# Reading a helical surface: antibody replacements against a YpoC-like domain

The surface at stake here is mostly helix. One stretch runs from Gln27 to Gln42 of the target, with polar and charged residues such as Lys28, Ser31 and Glu34 beside the greasy Ile37, Ile38 and Ile41. A second stretch, from Val73 to His81, adds Leu76, Thr77 and the acids Asp74 and Asp80. Ile58 and His59 sit between loops that carry Asp54 and Lys83. A binder therefore meets oily patches ringed by charge, much of it negative.

The target is a YpoC-like domain-containing protein from Pontibacillus yanchengensis, possibly shown here as a single domain. The binder is an antibody Fv, a heavy-chain and a light-chain variable domain. Every structure and binding outcome below is computed, not measured, so none of it should be taken as a laboratory result.

Target sequence: MYSIDSIDTWKKERDYIASLYKSRQNQKASSCMEKHIIGFIQSLYQLNEREYRDDASIHKDIEGFQYKPMNTVDRLTFIDHSKQHYHAYIQLDELYESLEKQFAKAKVLKKKDQS

Starting design: VH: QVQLQQSGPGLVKPSGTLSLTCAVSGASIDRYYSWSWVRQSPGRGLEWIGGIYYTGTTYYSPSLKSRVTMSVDQPKNQFSLHLTSVTAADTAVYYCARRFILIEYWGQGTLVTVSS VL: DIQLTQSPSSLSVSVGDRVTITCRASQAVYFSLAWYQQKPGKAPKLLLYAIDILKSGVPSRFSGSGSGTDFTLTISSLQPEDFATYYCQHSNNRTFFGGGTKVEIK

Residues are numbered sequentially along each chain, not by an antibody scheme. Each trial is compared with the baseline, the best design so far, which at first is the starting design.

## Trial 1: heavy-chain I101H with light-chain Y49R

For the I101H and Y49R variant, the interface with the target is predicted to bind worse, so the baseline stays. In the baseline, heavy-chain Ile101, in the CDR-H3 loop, rests against target Ile37 and Asp80, and its backbone hydrogen-bonds to Asp80. Light-chain Tyr49, a framework residue, lies against Ile38 and Asp54 and hydrogen-bonds to Tyr52 and Asp54. The variant's complex is not modelled reliably enough to show what His101 and Arg49 do. Trading an oily side chain for a polar one beside Ile37 may hurt, but the two replacements cannot be separated.

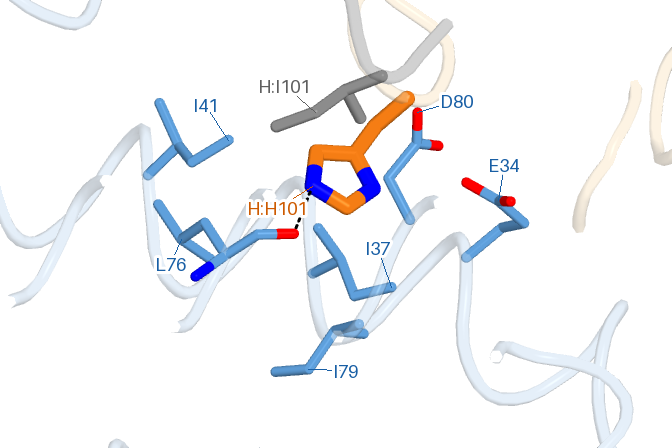
Heavy-chain I101H near target Glu34, Ile37, Ile41, Leu76 and Asp80, with the old side chain in gray, the new one in orange and the target's residues in blue. Throughout, dashed lines are the polar contacts of just the one model drawn; the discussion ignores those that don't recur across predictions.

## Trial 2: light-chain S32G

Should the binder carry S32G, its affinity for the target is expected to hold about steady. The baseline is unchanged. Ser32, in CDR-L1, hydrogen-bonds to target Ser31 and Glu34 through its side chain, and to Ser31 through its backbone. Glycine has no side chain to offer, and what remains is a glancing contact with Glu34. The likely inference is that these hydrogen bonds add little to the predicted binding.

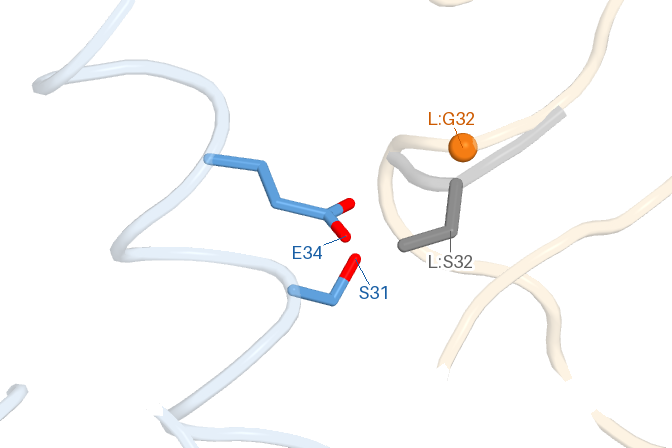
Light-chain S32G beside target Ser31 and Glu34.

## Trial 3: heavy-chain F100L

What the F100L variant does to predicted binding, relative to the baseline, is reduce it. The replacement is not kept. Phe100, in CDR-H3, sets its aromatic ring against target Ile58. The model gives no trustworthy placement for Leu100, so the new contacts cannot be read. Leucine is also oily but smaller, and it may simply cover less of this patch.

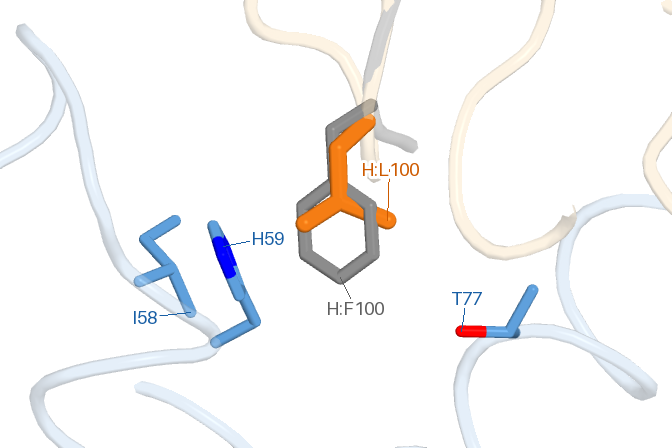
Heavy-chain F100L near target Ile58, His59 and Thr77.

## Trial 4: light-chain S91R

Light-chain S91R, standing against the baseline: predicted to match it, near enough. The baseline carries on without it. Ser91, in CDR-L3, only grazes target Glu34. Arg91 grazes Ser31 and Glu34, and no salt bridge to Glu34 appears despite the opposite charges. Nearby, light-chain Tyr30 trades contact with Ser31 for Cys32, light-chain Asn92 swaps its hydrogen bond to Ser30 for contact with Gln27, and heavy-chain Arg98 leaves Ala56. With no strong new contact at position 91, a level result is plausible.

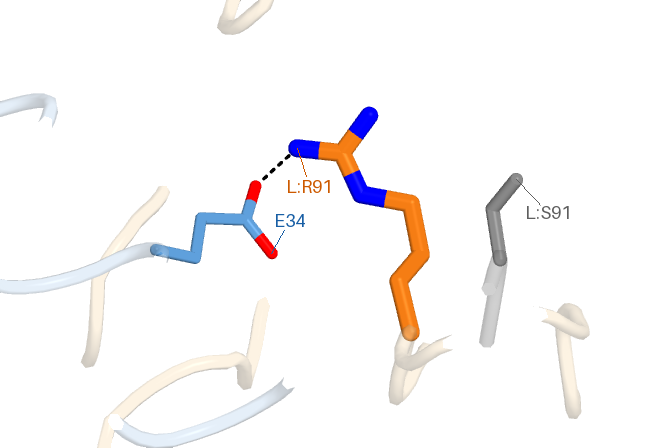
Light-chain S91R beside target Glu34.

## Trial 5: light-chain N92L

For the N92L variant, the interface with the target is predicted to bind better, and Leu92 joins the baseline. Asn92, in CDR-L3, hydrogen-bonds to target Ser30 and Gln84. Leu92 gives up both bonds and nestles against Ser30 and Glu34 instead. Elsewhere, the backbone bond from heavy-chain Ile101 to Asp80 and the bond from light-chain Ser56 to Asp54 disappear. A plausible reason for the gain is that an oily side chain profits from being covered here, more than the polar one does from its hydrogen bonds.

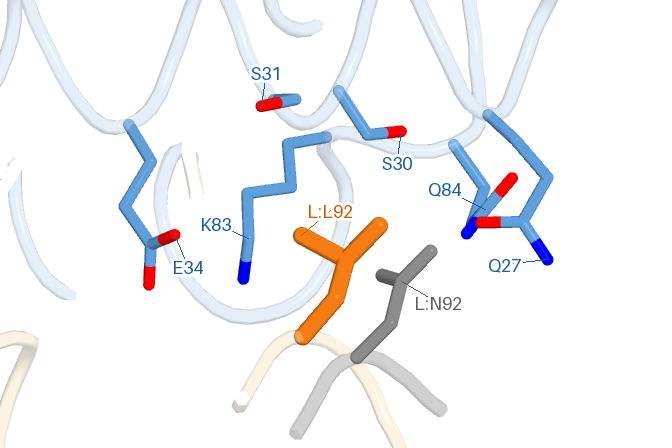
Light-chain N92L near target Gln27, Ser30, Ser31, Glu34 and Gln84.

## Trial 6: light-chain S32D

Should the binder carry S32D, its affinity for the target is predicted to fall. Ser32 therefore stays in the baseline. Its hydrogen bonds to target Ser31 and Glu34 give way to an aspartate sitting near Glu34, negative beside negative. Light-chain Ser56 regains a hydrogen bond to Asp54, while light-chain Tyr30 loses contact with Gln27. Repulsion between the two acids is the likely cause. It also fits the glycine result at this position, where the bonds were lost without adding a charge.

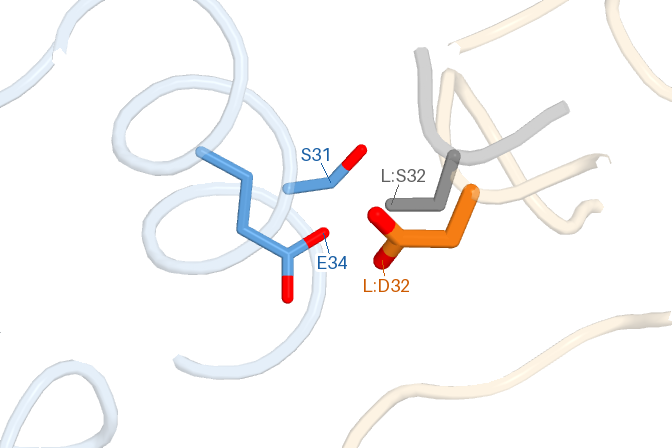
Light-chain S32D facing target Ser31 and Glu34.

## Trial 7: heavy-chain R98G with light-chain Y49R

What the R98G and Y49R variant does to predicted binding, relative to the baseline, is essentially nothing, and neither replacement is carried forward. Heavy-chain Arg98, in CDR-H3, uses its side chain to hydrogen-bond to the backbone of target Ala56, and Gly98 makes no lasting contact. Light-chain Tyr49 touches Ile38 and hydrogen-bonds to Gln42. Arg49 stays against Ile38 and forms a salt bridge with Glu34. Heavy-chain Phe100 also reaches Thr77. The new salt bridge may offset what is lost, though the pair hides each replacement's share.

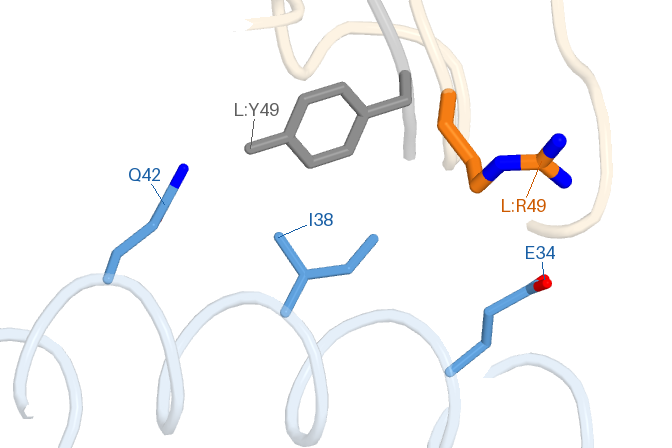
Light-chain Y49R near target Glu34, Ile38 and Gln42.

## Trial 8: heavy-chain Y32R with heavy-chain E104P

Heavy-chain Y32R plus E104P, standing against the baseline: predicted to outperform it by a wide margin. Both replacements enter the baseline. Tyr32, in CDR-H1, lies against target His59 and Val73 and hydrogen-bonds to Glu63. Arg32 keeps Val73 and makes a salt bridge with Glu63. Position 104, in CDR-H3, has no lasting target contact before or after. Heavy-chain Phe100 now touches Val73, and light-chain Ser56 hydrogen-bonds to Asp54. Pairing a positive side chain with an acid may help, but the trial cannot say how much of the gain belongs to either replacement.

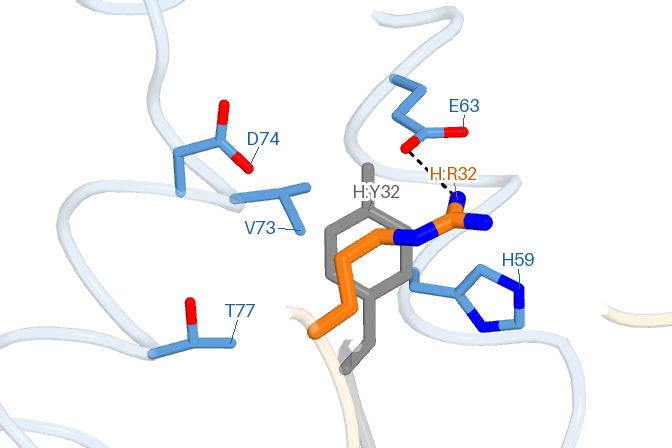
Heavy-chain Y32R near target His59, Glu63, Val73, Asp74 and Thr77.

## Trial 9: heavy-chain Y33D

For the Y33D variant, the interface with the target is predicted to bind worse, and the baseline keeps Tyr33. This CDR-H1 tyrosine both stacks against and hydrogen-bonds to target His59. Asp33 loses His59 and only brushes His81. Other contacts shift too: heavy-chain Arg31 drops its salt bridge with Asp74, while heavy-chain Arg99 gains one with Asp80, close to the like-charged Lys83. Aspartate is smaller and has no aromatic ring, which probably leaves His59 poorly covered.

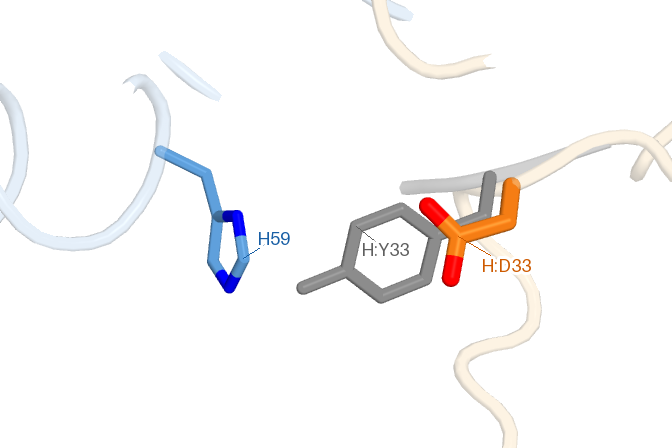
Heavy-chain Y33D beside target His59.

## Trial 10: heavy-chain R98T

Should the binder carry R98T, its affinity for the target is expected to stay about where it is. The baseline retains Arg98. The arginine's hydrogen bond to the backbone of target Ala56 is lost, and Thr98 finds no lasting partner. Around it, heavy-chain Tyr54 settles on His81 and heavy-chain Arg99 forms a salt bridge with Asp80, while heavy-chain Ile101 leaves Asp80. Arg98's single bond seems to matter little, or else these shifts make up for it.

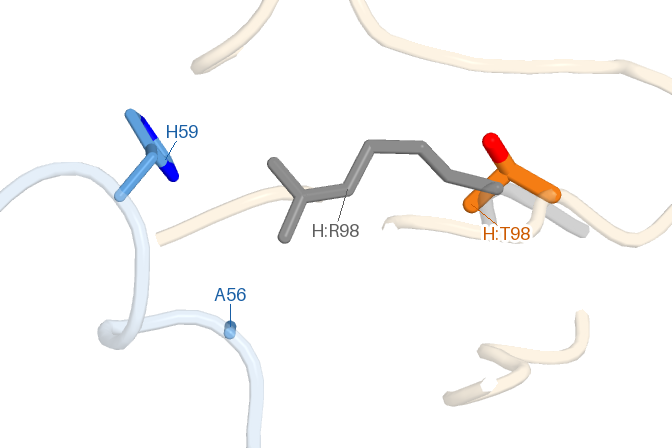
Heavy-chain R98T near target Ala56 and His59.

## Trial 11: light-chain L92D

What the L92D variant does to predicted binding, relative to the baseline, is reduce it severely. Leu92 remains. In the baseline it lies against target Gln27, Ser30 and Glu34, and Asp92 holds on to none of them. The salt bridge between heavy-chain Arg99 and Glu34 also goes, as does the backbone hydrogen bond from light-chain Ser32 to Ser31. Aspartate gives up the oily contact and brings a negative charge to a site near Glu34, a likely double penalty.

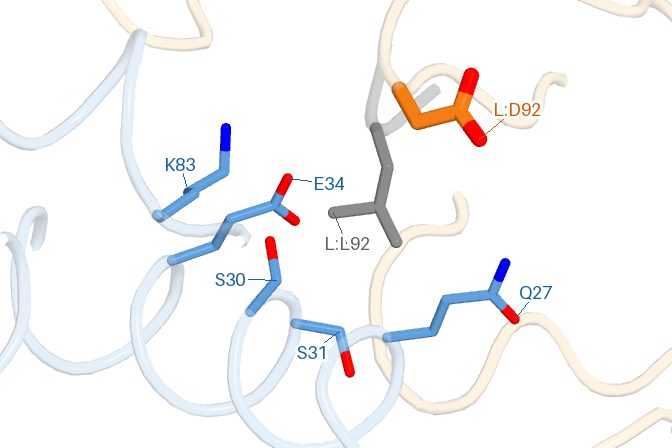
Light-chain L92D near target Gln27, Ser30, Ser31, Glu34 and Lys83.

## Trial 12: heavy-chain I101L

Heavy-chain I101L, standing against the baseline: predicted to outperform it, and so carried forward. Ile101 touches target Ile37, Leu76 and Asp80. Leu101 keeps Leu76 but moves to Ile41 and Thr77. Heavy-chain Arg99 gains a salt bridge with Asp80, and light-chain Asn93 a hydrogen bond to Gln84. In exchange, heavy-chain Arg32 gives up its salt bridge with Glu63, and heavy-chain Tyr33 its hydrogen bond to His59. Leucine and isoleucine are equally oily and differ only in shape, so a better fit in this greasy patch is a reasonable guess.

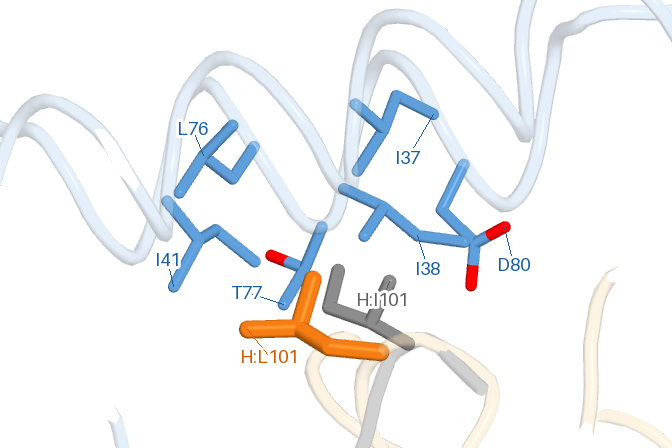
Heavy-chain I101L near target Ile37, Ile38, Ile41, Leu76, Thr77 and Asp80.

## Trial 13: heavy-chain R31D with heavy-chain F100L

For the R31D and F100L variant, the interface with the target is predicted to bind far worse, and the baseline is untouched. Arg31, in CDR-H1, forms a salt bridge with target Asp74. Asp31 makes no lasting contact. Phe100 now spans Ile58, His59, Val73 and Thr77, whereas Leu100 keeps only Ile58 and His59. Heavy-chain Arg32 turns to Glu63 and Asp74, evidently without rescuing the interface. F100L alone also scores worse in an earlier baseline, so the smaller side chain probably contributes, but the share due to R31D remains unknown.

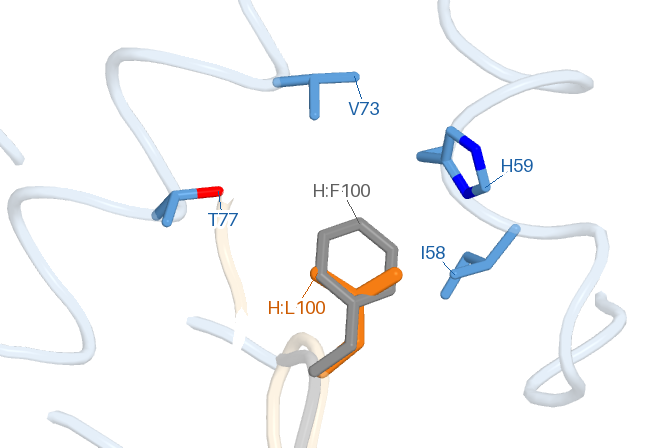
Heavy-chain F100L near target Ile58, His59, Val73 and Thr77.

## Trial 14: heavy-chain F100W

Should the binder carry F100W, its affinity for the target is predicted to fall. Phe100 holds its place in the baseline. Trp100 stays against target Ile58 and His59 and gains a hydrogen bond to Thr77, but it loses Val73. Heavy-chain Arg99 lets go of its salt bridge with Asp80, although heavy-chain Tyr33 and Arg98 pick up hydrogen bonds to His59 and the backbone of Ala56. Tryptophan is larger than phenylalanine, and the extra bulk may fit less neatly, just as leucine may fill too little.

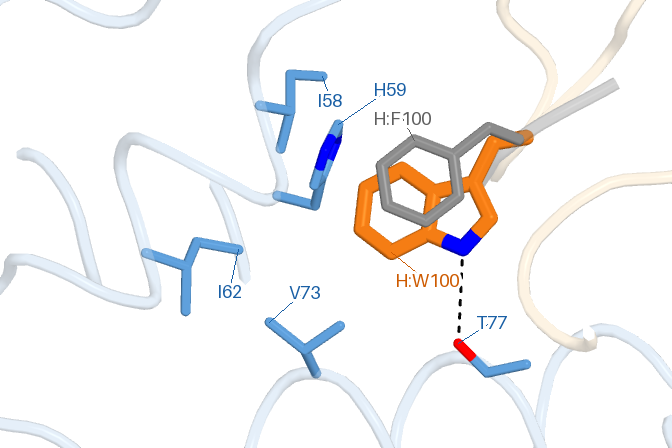
Heavy-chain F100W near target Ile58, His59, Ile62, Val73 and Thr77.

## Trial 15: heavy-chain Y53F

What the Y53F variant does to predicted binding, relative to the baseline, is next to nothing, and Tyr53 is kept. This CDR-H2 residue rests on target His81, and Phe53 does the same. The two side chains differ only by a hydroxyl group, which makes no recorded bond to the target. The aromatic ring appears to be the part that counts.

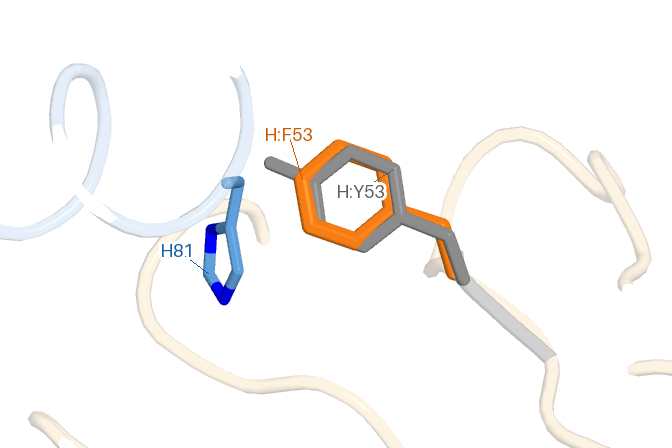
Heavy-chain Y53F against target His81.

## Trial 16: heavy-chain S34I

Heavy-chain S34I, standing against the baseline: predicted to underperform it. Ser34 stays. This small CDR-H1 residue has only slight contact with target His81, and Ile34 presses on it more fully. Even so, heavy-chain Arg99 loses its salt bridges with both Glu34 and Asp80, and heavy-chain Phe100 loses Thr77. Heavy-chain Arg32 regains Glu63, and Tyr33 its hydrogen bond to His59. The added bulk may push neighbors out of better positions.

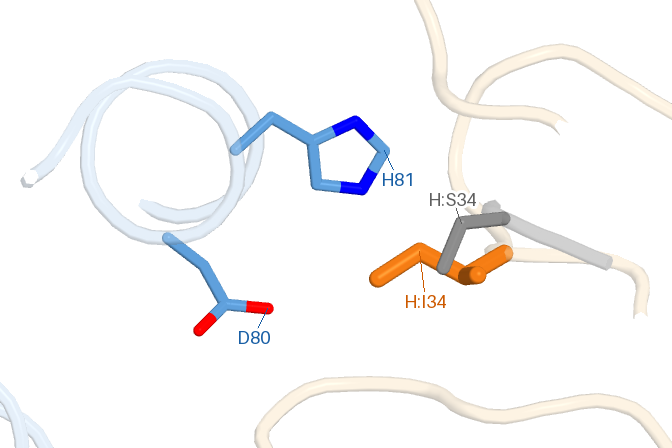
Heavy-chain S34I near target Asp80 and His81.

## Trial 17: heavy-chain R32T

For the R32T variant, the interface with the target is predicted to bind worse, so Arg32 remains in the baseline. At this point Arg32 lies against target His59 and Thr77, hydrogen-bonds to His59, and reaches His81 through its backbone. Thr32 has little more than a light touch on Thr77. Heavy-chain Arg99 also loses its salt bridge with Asp80, and both Phe100 and Leu101 drop Thr77. Threonine is shorter and uncharged, so it probably cannot replace arginine's reach.

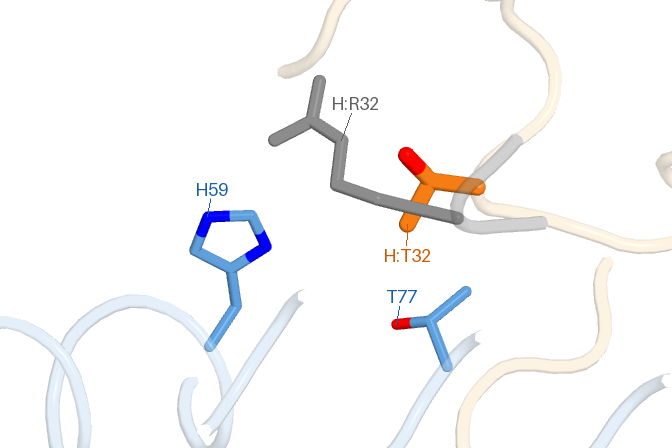
Heavy-chain R32T near target His59 and Thr77.

## The best design

The best design carries light-chain N92L and heavy-chain Y32R, E104P and I101L. It is predicted to bind far better than the starting design.

Final design: VH: QVQLQQSGPGLVKPSGTLSLTCAVSGASIDRRYSWSWVRQSPGRGLEWIGGIYYTGTTYYSPSLKSRVTMSVDQPKNQFSLHLTSVTAADTAVYYCARRFLLIPYWGQGTLVTVSS VL: DIQLTQSPSSLSVSVGDRVTITCRASQAVYFSLAWYQQKPGKAPKLLLYAIDILKSGVPSRFSGSGSGTDFTLTISSLQPEDFATYYCQHSLNRTFFGGGTKVEIK

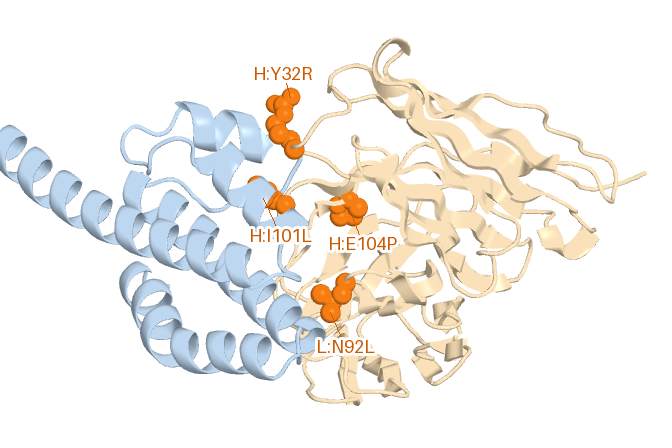
The whole final complex, with the target in pale blue, the binder in pale orange and the side chains that differ from the start as orange spheres.

## What this target wants from a binder

The predictions favor an oily core. Heavy-chain position 100 suits phenylalanine, since both the smaller leucine and the larger tryptophan do worse over Ile58, His59, Val73 and Thr77. Heavy-chain position 101 prefers leucine to isoleucine, near Ile41 and Leu76. Light-chain position 92 wants an oily side chain against Gln27, Ser30 and Glu34: leucine beats asparagine, and aspartate is heavily penalized.

Around that core, the heavy chain's CDR-H1 does best with arginine at 32, at least over threonine, and with tyrosine rather than aspartate at 33, facing His59. The gain from Y32R itself arrived together with E104P, so its size is uncertain. Arg31 pairs with Asp74, and Arg99 with Glu34 and Asp80. Both look useful, but the first was changed only alongside F100L and the second never. At heavy-chain 53, an aromatic ring over His81 seems to be enough.

Some places are forgiving. Heavy-chain 98 and light-chain 91 tolerate the changes tried, and light-chain 32 accepts serine or glycine. Light-chain 49 was changed only in pairs, so its preference stays open.

What to avoid is clearest for negative charge: an acid at light-chain 32 or 92 sits badly near Glu34. Bulk at heavy-chain 34 is also disfavored, even though it adds contact with His81. More contact at one residue does not guarantee better predicted binding if its neighbors lose theirs.